Minibinder design against nucleoside diphosphate kinase

The starting design is a 90-residue helical minibinder that lays its second and third helices against the target, nucleoside diphosphate kinase. Every structure described here is computed, and every gain, loss or tie is an estimate from computation rather than a measurement.

Target sequence: MSQTERTFIAIKPDGVQRGLVSNIIGRFEKRGYKLVAIKLVQATEALLNEHYAEHVGKPFFPKMCNFMMSGPIVAMVWEGKDVVKQGRKMLGATNPQDSDMGTIRGDFGIDLGRNVCHGSDSVASAEREIKIWFNENEIVNWSANQSIWIYE

Starting design: RELNKKERKELLKEMTRIFKQIEREARKKVKNPKQEKILDEFRDQLDDLFEFFLVNLRQGGSDLETAAEAILETAFEKYEEFVEEVKANQ

Helix 2 of the binder makes most of the contacts. Its acidic stretch, D44 to E51, faces a polar region of the target that includes K12, R88, T94 and D121. Further along, the binder's F52 and V55 meet a largely aromatic patch around the target's F60 and M64, while N56 and Q59 hydrogen-bond to target backbone. Helix 3 covers the target's loop at K58 and P59 and the neighboring F60. Each candidate is made from the working design, the best so far, and compared with it.

The first candidate is A70N. The binder's A70, on helix 3, rests against the target's P59 and F60. The predicted effect is strongly negative, and no reliable bound arrangement emerges. Asparagine is larger than alanine and needs hydrogen-bond partners, so it probably fits poorly against a proline ring and a phenyl ring.

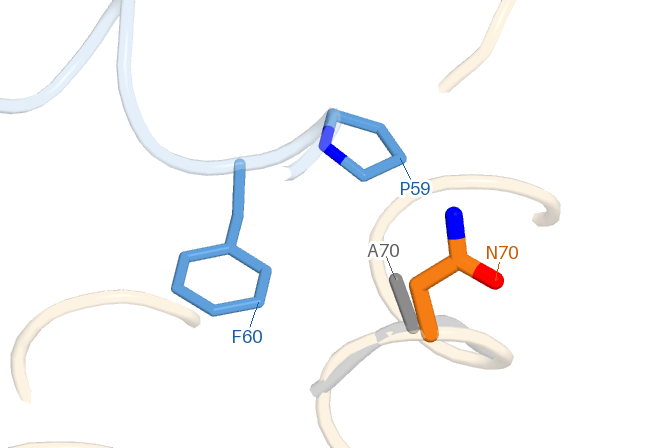
A70N overlaid on the earlier design's pose near P59 and F60, with the old side chain in gray, the new one in orange and target residues in blue. The close-ups each come from a single predicted structure, whose polar contacts are dashed; the text counts only contacts that most of the models share.

D47T changes a helix 2 aspartate that lies against the target's T94. It ranks far worse, with no dependable placement of the binder. Threonine removes the charge and puts a beta-branched side chain in a helix. Either could matter, and the lone starting contact does not say which.

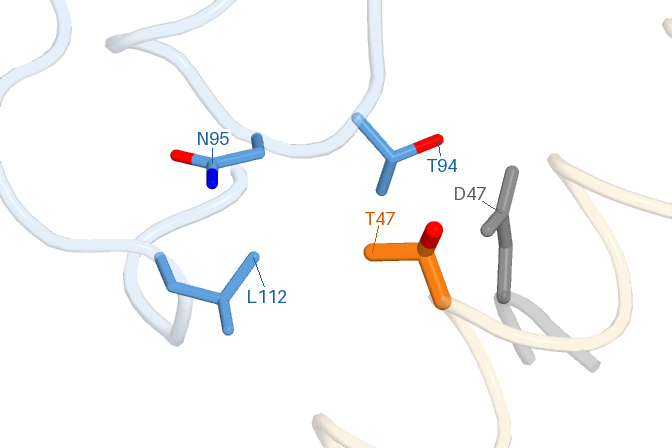
D47T with the target's T94, N95 and L112.

On helix 3, T66 touches the target's P59, and the next candidate replaces it in T66F. The result is a large predicted loss, and the complex cannot be modelled with confidence. Aromatic rings often stack well on proline, so the starting contact offers no clear explanation.

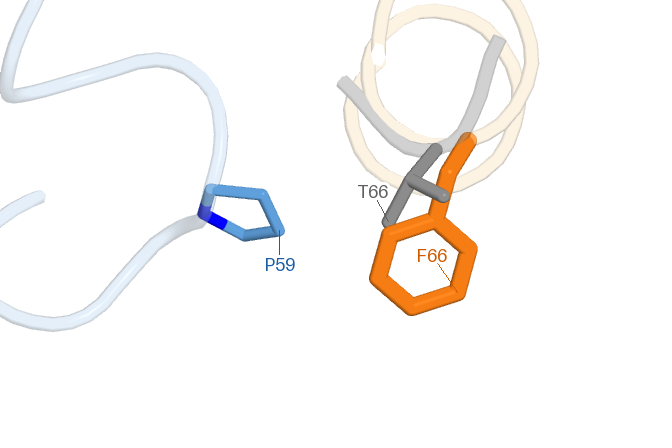
T66F overlaid on the earlier design's pose, beside the target's P59.

D44Q replaces a helix 2 residue that forms a salt bridge with the target's R88 and lies against both R88 and D121. This candidate underperforms badly in silico and has no trustworthy pose. Glutamine may give up the ion pair without offering enough nonpolar surface to compensate.

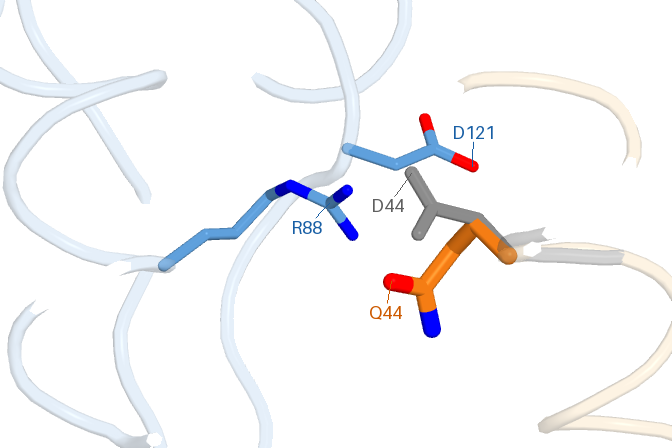
D44Q with the target's R88 and D121.

The binder's E51 makes a salt bridge with the target's K12, and E51Q swaps its carboxylate for an amide. The candidate comes out far behind in the prediction, again without a settled binding mode. Because glutamine keeps nearly the same size and shape, the missing negative charge is the likely cause.

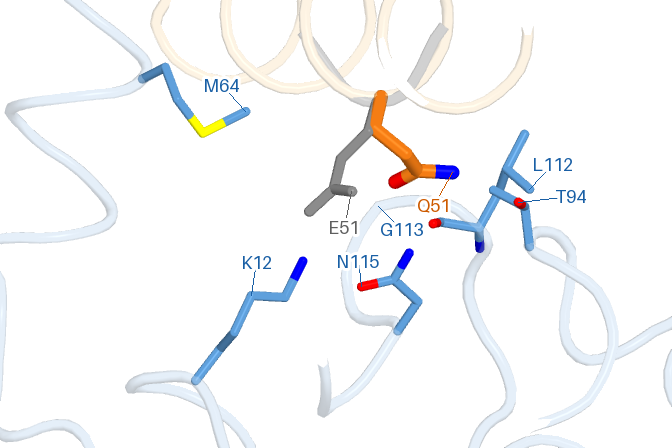
E51Q overlaid on the earlier design's pose among the target's K12, T94, L112 and N115.

F52V shrinks the helix 2 side chain that nestles among the target's Y52, H55, F60, F61 and M64. It ranks far worse, and the binder's position becomes uncertain. Valine is still hydrophobic, but is probably too short to fill the space occupied by the ring.

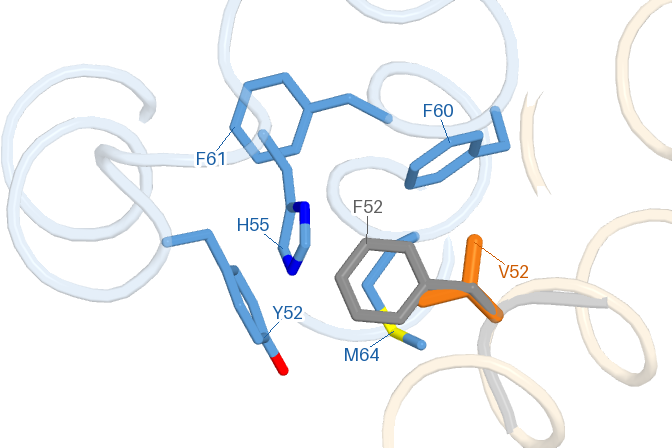
F52V overlaid on the earlier design's pose, with the target's Y52, H55, F60, F61 and M64.

I71V removes a single carbon from a helix 3 residue that leans on the target's F60. The predicted effect is positive, and I71V becomes the working design. Valine keeps the F60 contact. The only addition elsewhere is that the binder's D47 comes near the target's D98, a like-charge pairing that would hardly help. The shorter side chain may let the helix settle more comfortably, but the contacts do not account for the gain.

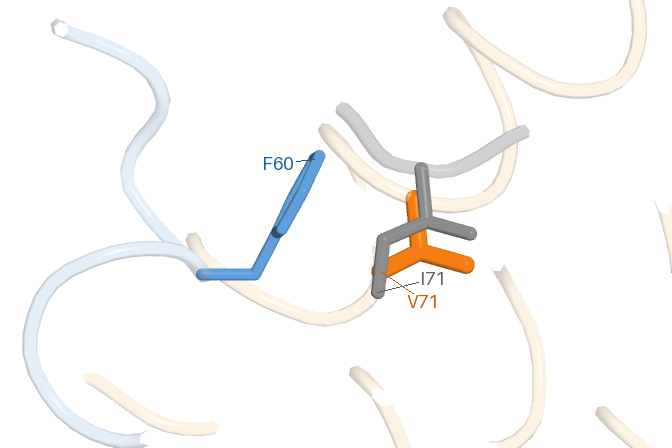
I71V beside the target's F60.

At the end of helix 2, Q59 lies along the target's K63 and hydrogen-bonds to its backbone and to the target's N66. Q59N keeps the amide on a shorter arm. The candidate underperforms by a wide margin in silico and yields no credible complex. A plausible reading is that the amide needs the full reach of glutamine to meet the target backbone.

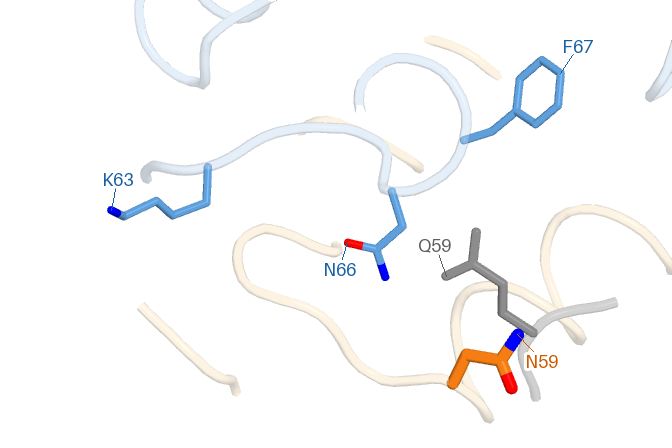
Q59N with the target's K63, N66 and F67.

E51D also shortens a side chain while keeping its functional group. In the working design, the binder's E51 pairs with the target's K12, hydrogen-bonds to N115 and touches M64 and L112. The candidate comes out ahead in the prediction, so the working design is now E51D/I71V.

Aspartate retains the K12 salt bridge and the N115 hydrogen bond, and sits against the target's T94 instead of M64 and L112. Elsewhere, the binder's L12 reaches the target's L112, D40 pairs with the target's K85, and the backbone of D44 hydrogen-bonds to the target's R88. The binder's D47 is no longer close to D98, although its F50 leaves L112 and its Q59 loses the bond to N66. Taken with E51Q, this suggests that the position needs a negative charge, and that a shorter acid lets helix 2 seat better.

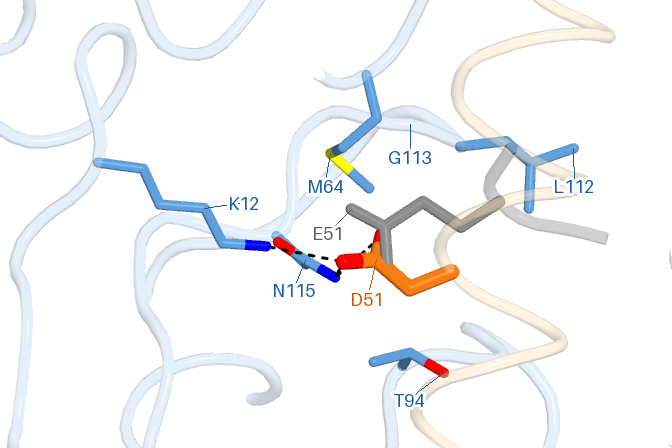
E51D among the target's K12, M64, T94, L112 and N115.

D44F puts an aromatic ring in place of the aspartate that touches the target's R88 and D121 and holds R88 through both a salt bridge and a backbone hydrogen bond. It outperforms the working design in silico and is carried forward, giving D44F/E51D/I71V. The salt bridge from this position is gone, but the backbone bond remains, and the ring lies against the target's K85, R88 and D121. Lysine and arginine have long hydrocarbon stems that a ring can cover, and the substitution also removes an acid from beside D121. Glutamine removed that charge too and fared poorly, albeit in the starting design, so the added packing is the likelier source of the gain.

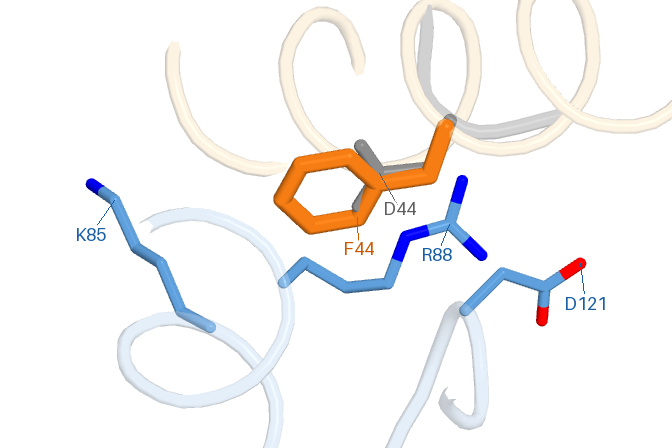
D44F with the target's K85, R88 and D121.

V71Y places a large aromatic residue where the binder's valine meets the target's F60. The prediction shows a large loss. Tyrosine still touches F60, and the binder's Q45 gains a contact with the target's D121. However, the binder's K20 loses a salt bridge to the target's D98, its F50 parts from N95, and its F52 parts from H55. Such scattered changes suggest that the ring nudges the whole binder out of its seat, consistent with valine also ranking above isoleucine here.

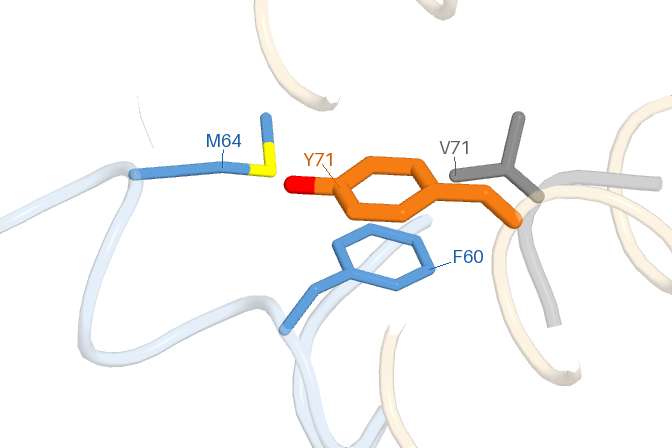
V71Y near the target's F60 and M64.

D40L replaces the helix 2 aspartate that pairs with the target's K85. The predicted effect is neutral, and the working design keeps D40. Leucine rests against K85, so nonpolar contact appears to be an even trade for the ion pair.

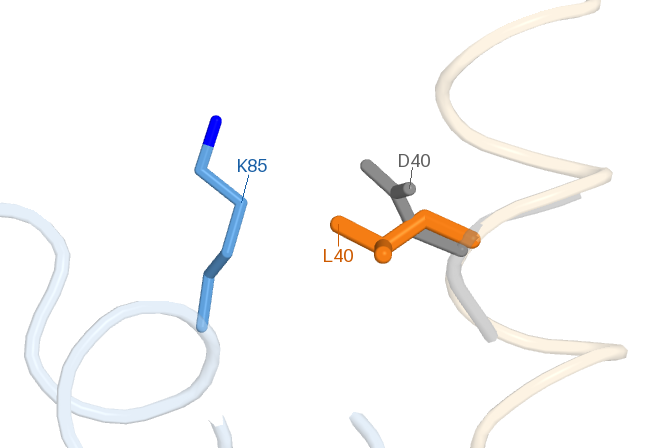
D40L beside the target's K85.

F52V is next tried in the current working design, where the binder's phenylalanine still contacts the target's Y52, H55, F60, F61 and M64. It ranks worse. This time a pose is obtained, in which valine reaches only F60 and M64. The binder's V55 also loses the target's K63 and its T74 loses F60, while its A67 picks up P59. The improved interface may cushion the substitution, but both attempts point to a pocket that valine underfills.

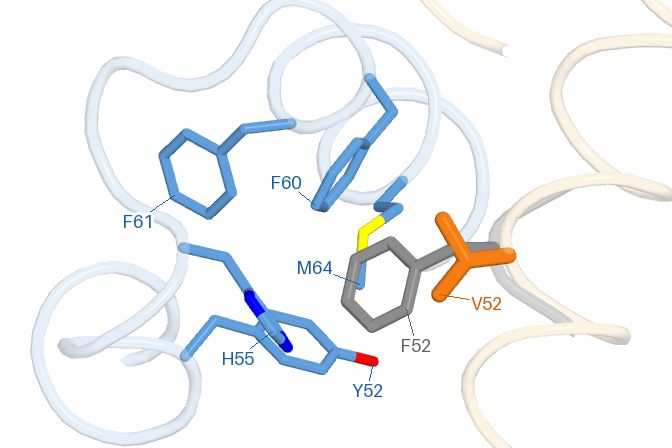
F52V with the target's Y52, H55, F60, F61 and M64.

F44Y adds a hydroxyl to the binder ring that lies on the target's K85, R88 and D121. The two designs come out about level in the prediction, and F44 stays. Tyrosine keeps the contacts with R88 and D121 and the backbone hydrogen bond, but no longer touches K85. The ring seems to be the useful feature, with the K85 contact dispensable.

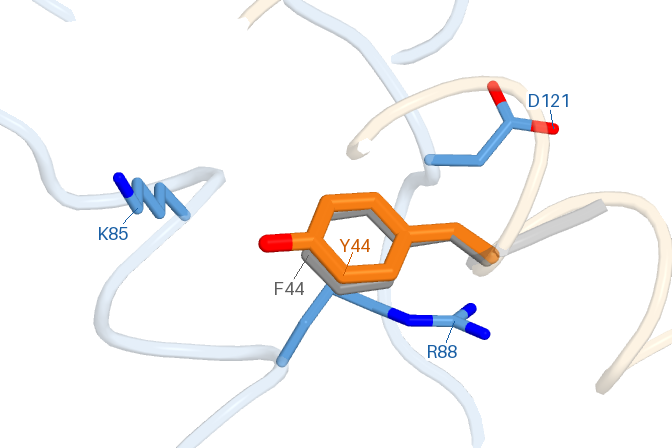
F44Y with the target's K85, R88 and D121.

Q59R substitutes the binder glutamine that lies along the target's K63 and bonds to its backbone. The predicted effect is strongly negative. Arginine still touches K63, but the hydrogen bond disappears, the binder shifts, and its F50 loses the target's N95. A positive charge beside a lysine may add to the cost. Since asparagine also fares poorly, the site appears to need both the length and the amide of glutamine.

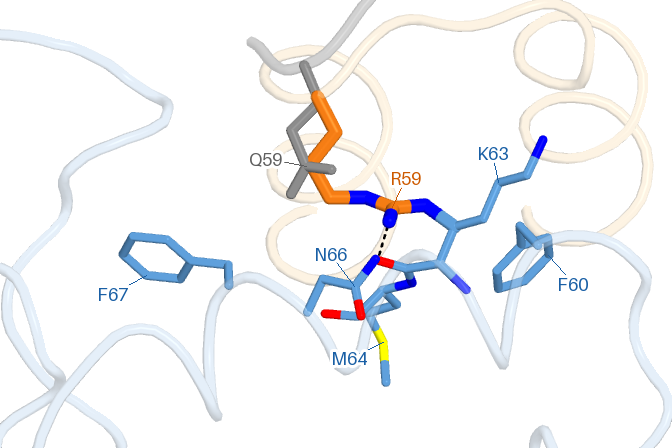
Q59R with the target's F60, K63, M64, N66 and F67.

T66W brings the largest aromatic side chain to the helix 3 position that touches the target's P59. It ranks about the same, so threonine is retained. Tryptophan keeps the P59 contact, and the binder's A67 now touches P59 as well. Bulk alone therefore seems unable to explain the earlier T66F loss. The two were made in different backgrounds, and the starting design may simply have been more easily disturbed.

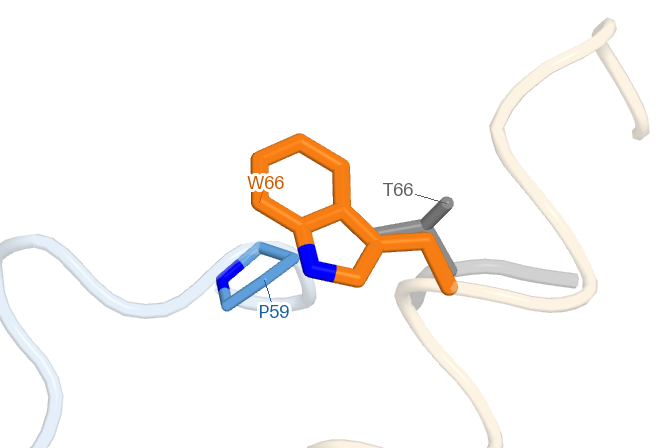
T66W beside the target's P59.

A67Y enlarges a helix 3 alanine that sits against the target's F60. The candidate comes out behind in the prediction. Tyrosine contacts P59 instead of F60. The binder's D63 loses its salt bridge to the target's K63, its T66 leaves P59 and its T74 leaves F60, though its R58 gains a contact with L112. The ring probably props helix 3 away from the surface.

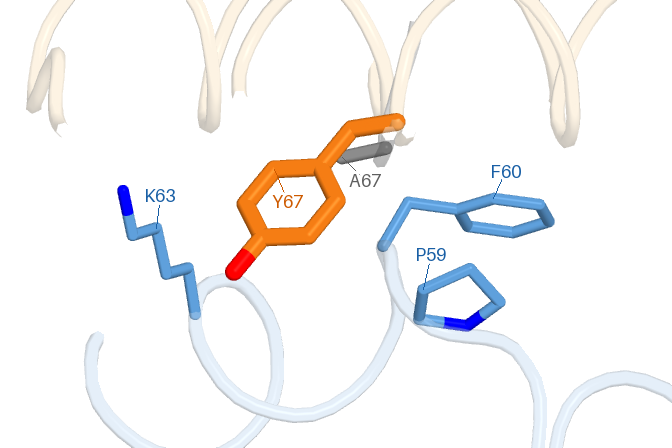
A67Y with the target's P59, F60 and K63.

A67G removes the methyl group with which the same alanine touches the target's F60. This gives a large predicted loss and no convincing bound structure. Glycine both gives up the side-chain contact and tends to destabilize helices, and either may contribute. With tyrosine also ranking worse, alanine looks well matched to the available space.

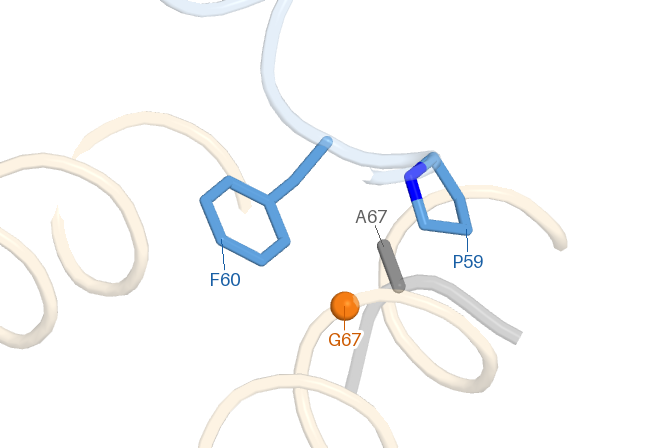
A67G with the target's P59 and F60.

The best design overall is D44F/E51D/I71V, which ranks far better than the start and has a confidently predicted interface.

Final design: RELNKKERKELLKEMTRIFKQIEREARKKVKNPKQEKILDEFRFQLDDLFDFFLVNLRQGGSDLETAAEAVLETAFEKYEEFVEEVKANQ

In this model the binder's D47, though never replaced, is much more engaged than at the start. It forms salt bridges with the target's R88 and R105 and hydrogen-bonds to T94. The binder's D48 also pairs with R88, so that arginine has acidic partners even without D44.

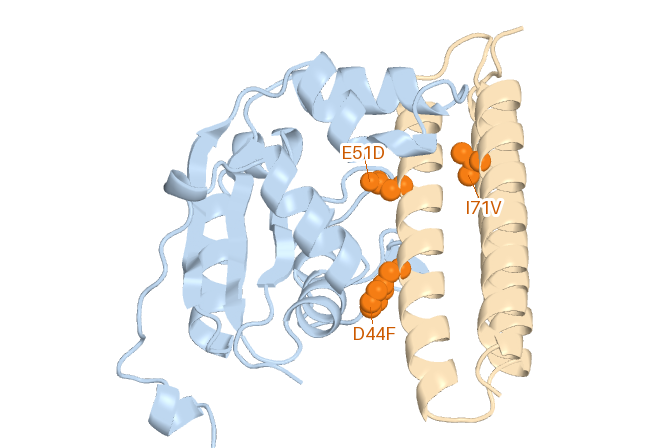
The whole final complex, with the target in pale blue, the binder in pale orange and the side chains that differ from the start as orange spheres.

For this target, the predictions favor a binder whose helix 2 combines short acids with aromatic rings. Aspartate suits position 51, facing the target's K12 and N115, and is worth keeping at 47, near the target's R88, T94 and R105. Phenylalanine at 52 fills the pocket around the target's F60 and M64, and phenylalanine or tyrosine at 44 covers its R88. Glutamine at 59 reaches the backbone of the target's K63. On helix 3, the predictions favor small nonpolar side chains over the target's P59 and F60, with alanine at 67 and 70 and valine at 71. Binder positions 40 and 66 offer some freedom, accepting leucine and tryptophan respectively without a predicted gain, although phenylalanine at 66 ranks poorly in the starting design. The predictions argue against neutralizing 47 or 51, glutamine at 44, shrinking 52, asparagine or arginine at 59, glycine at 67, and crowding the target's F60 with larger residues at 67, 70 or 71.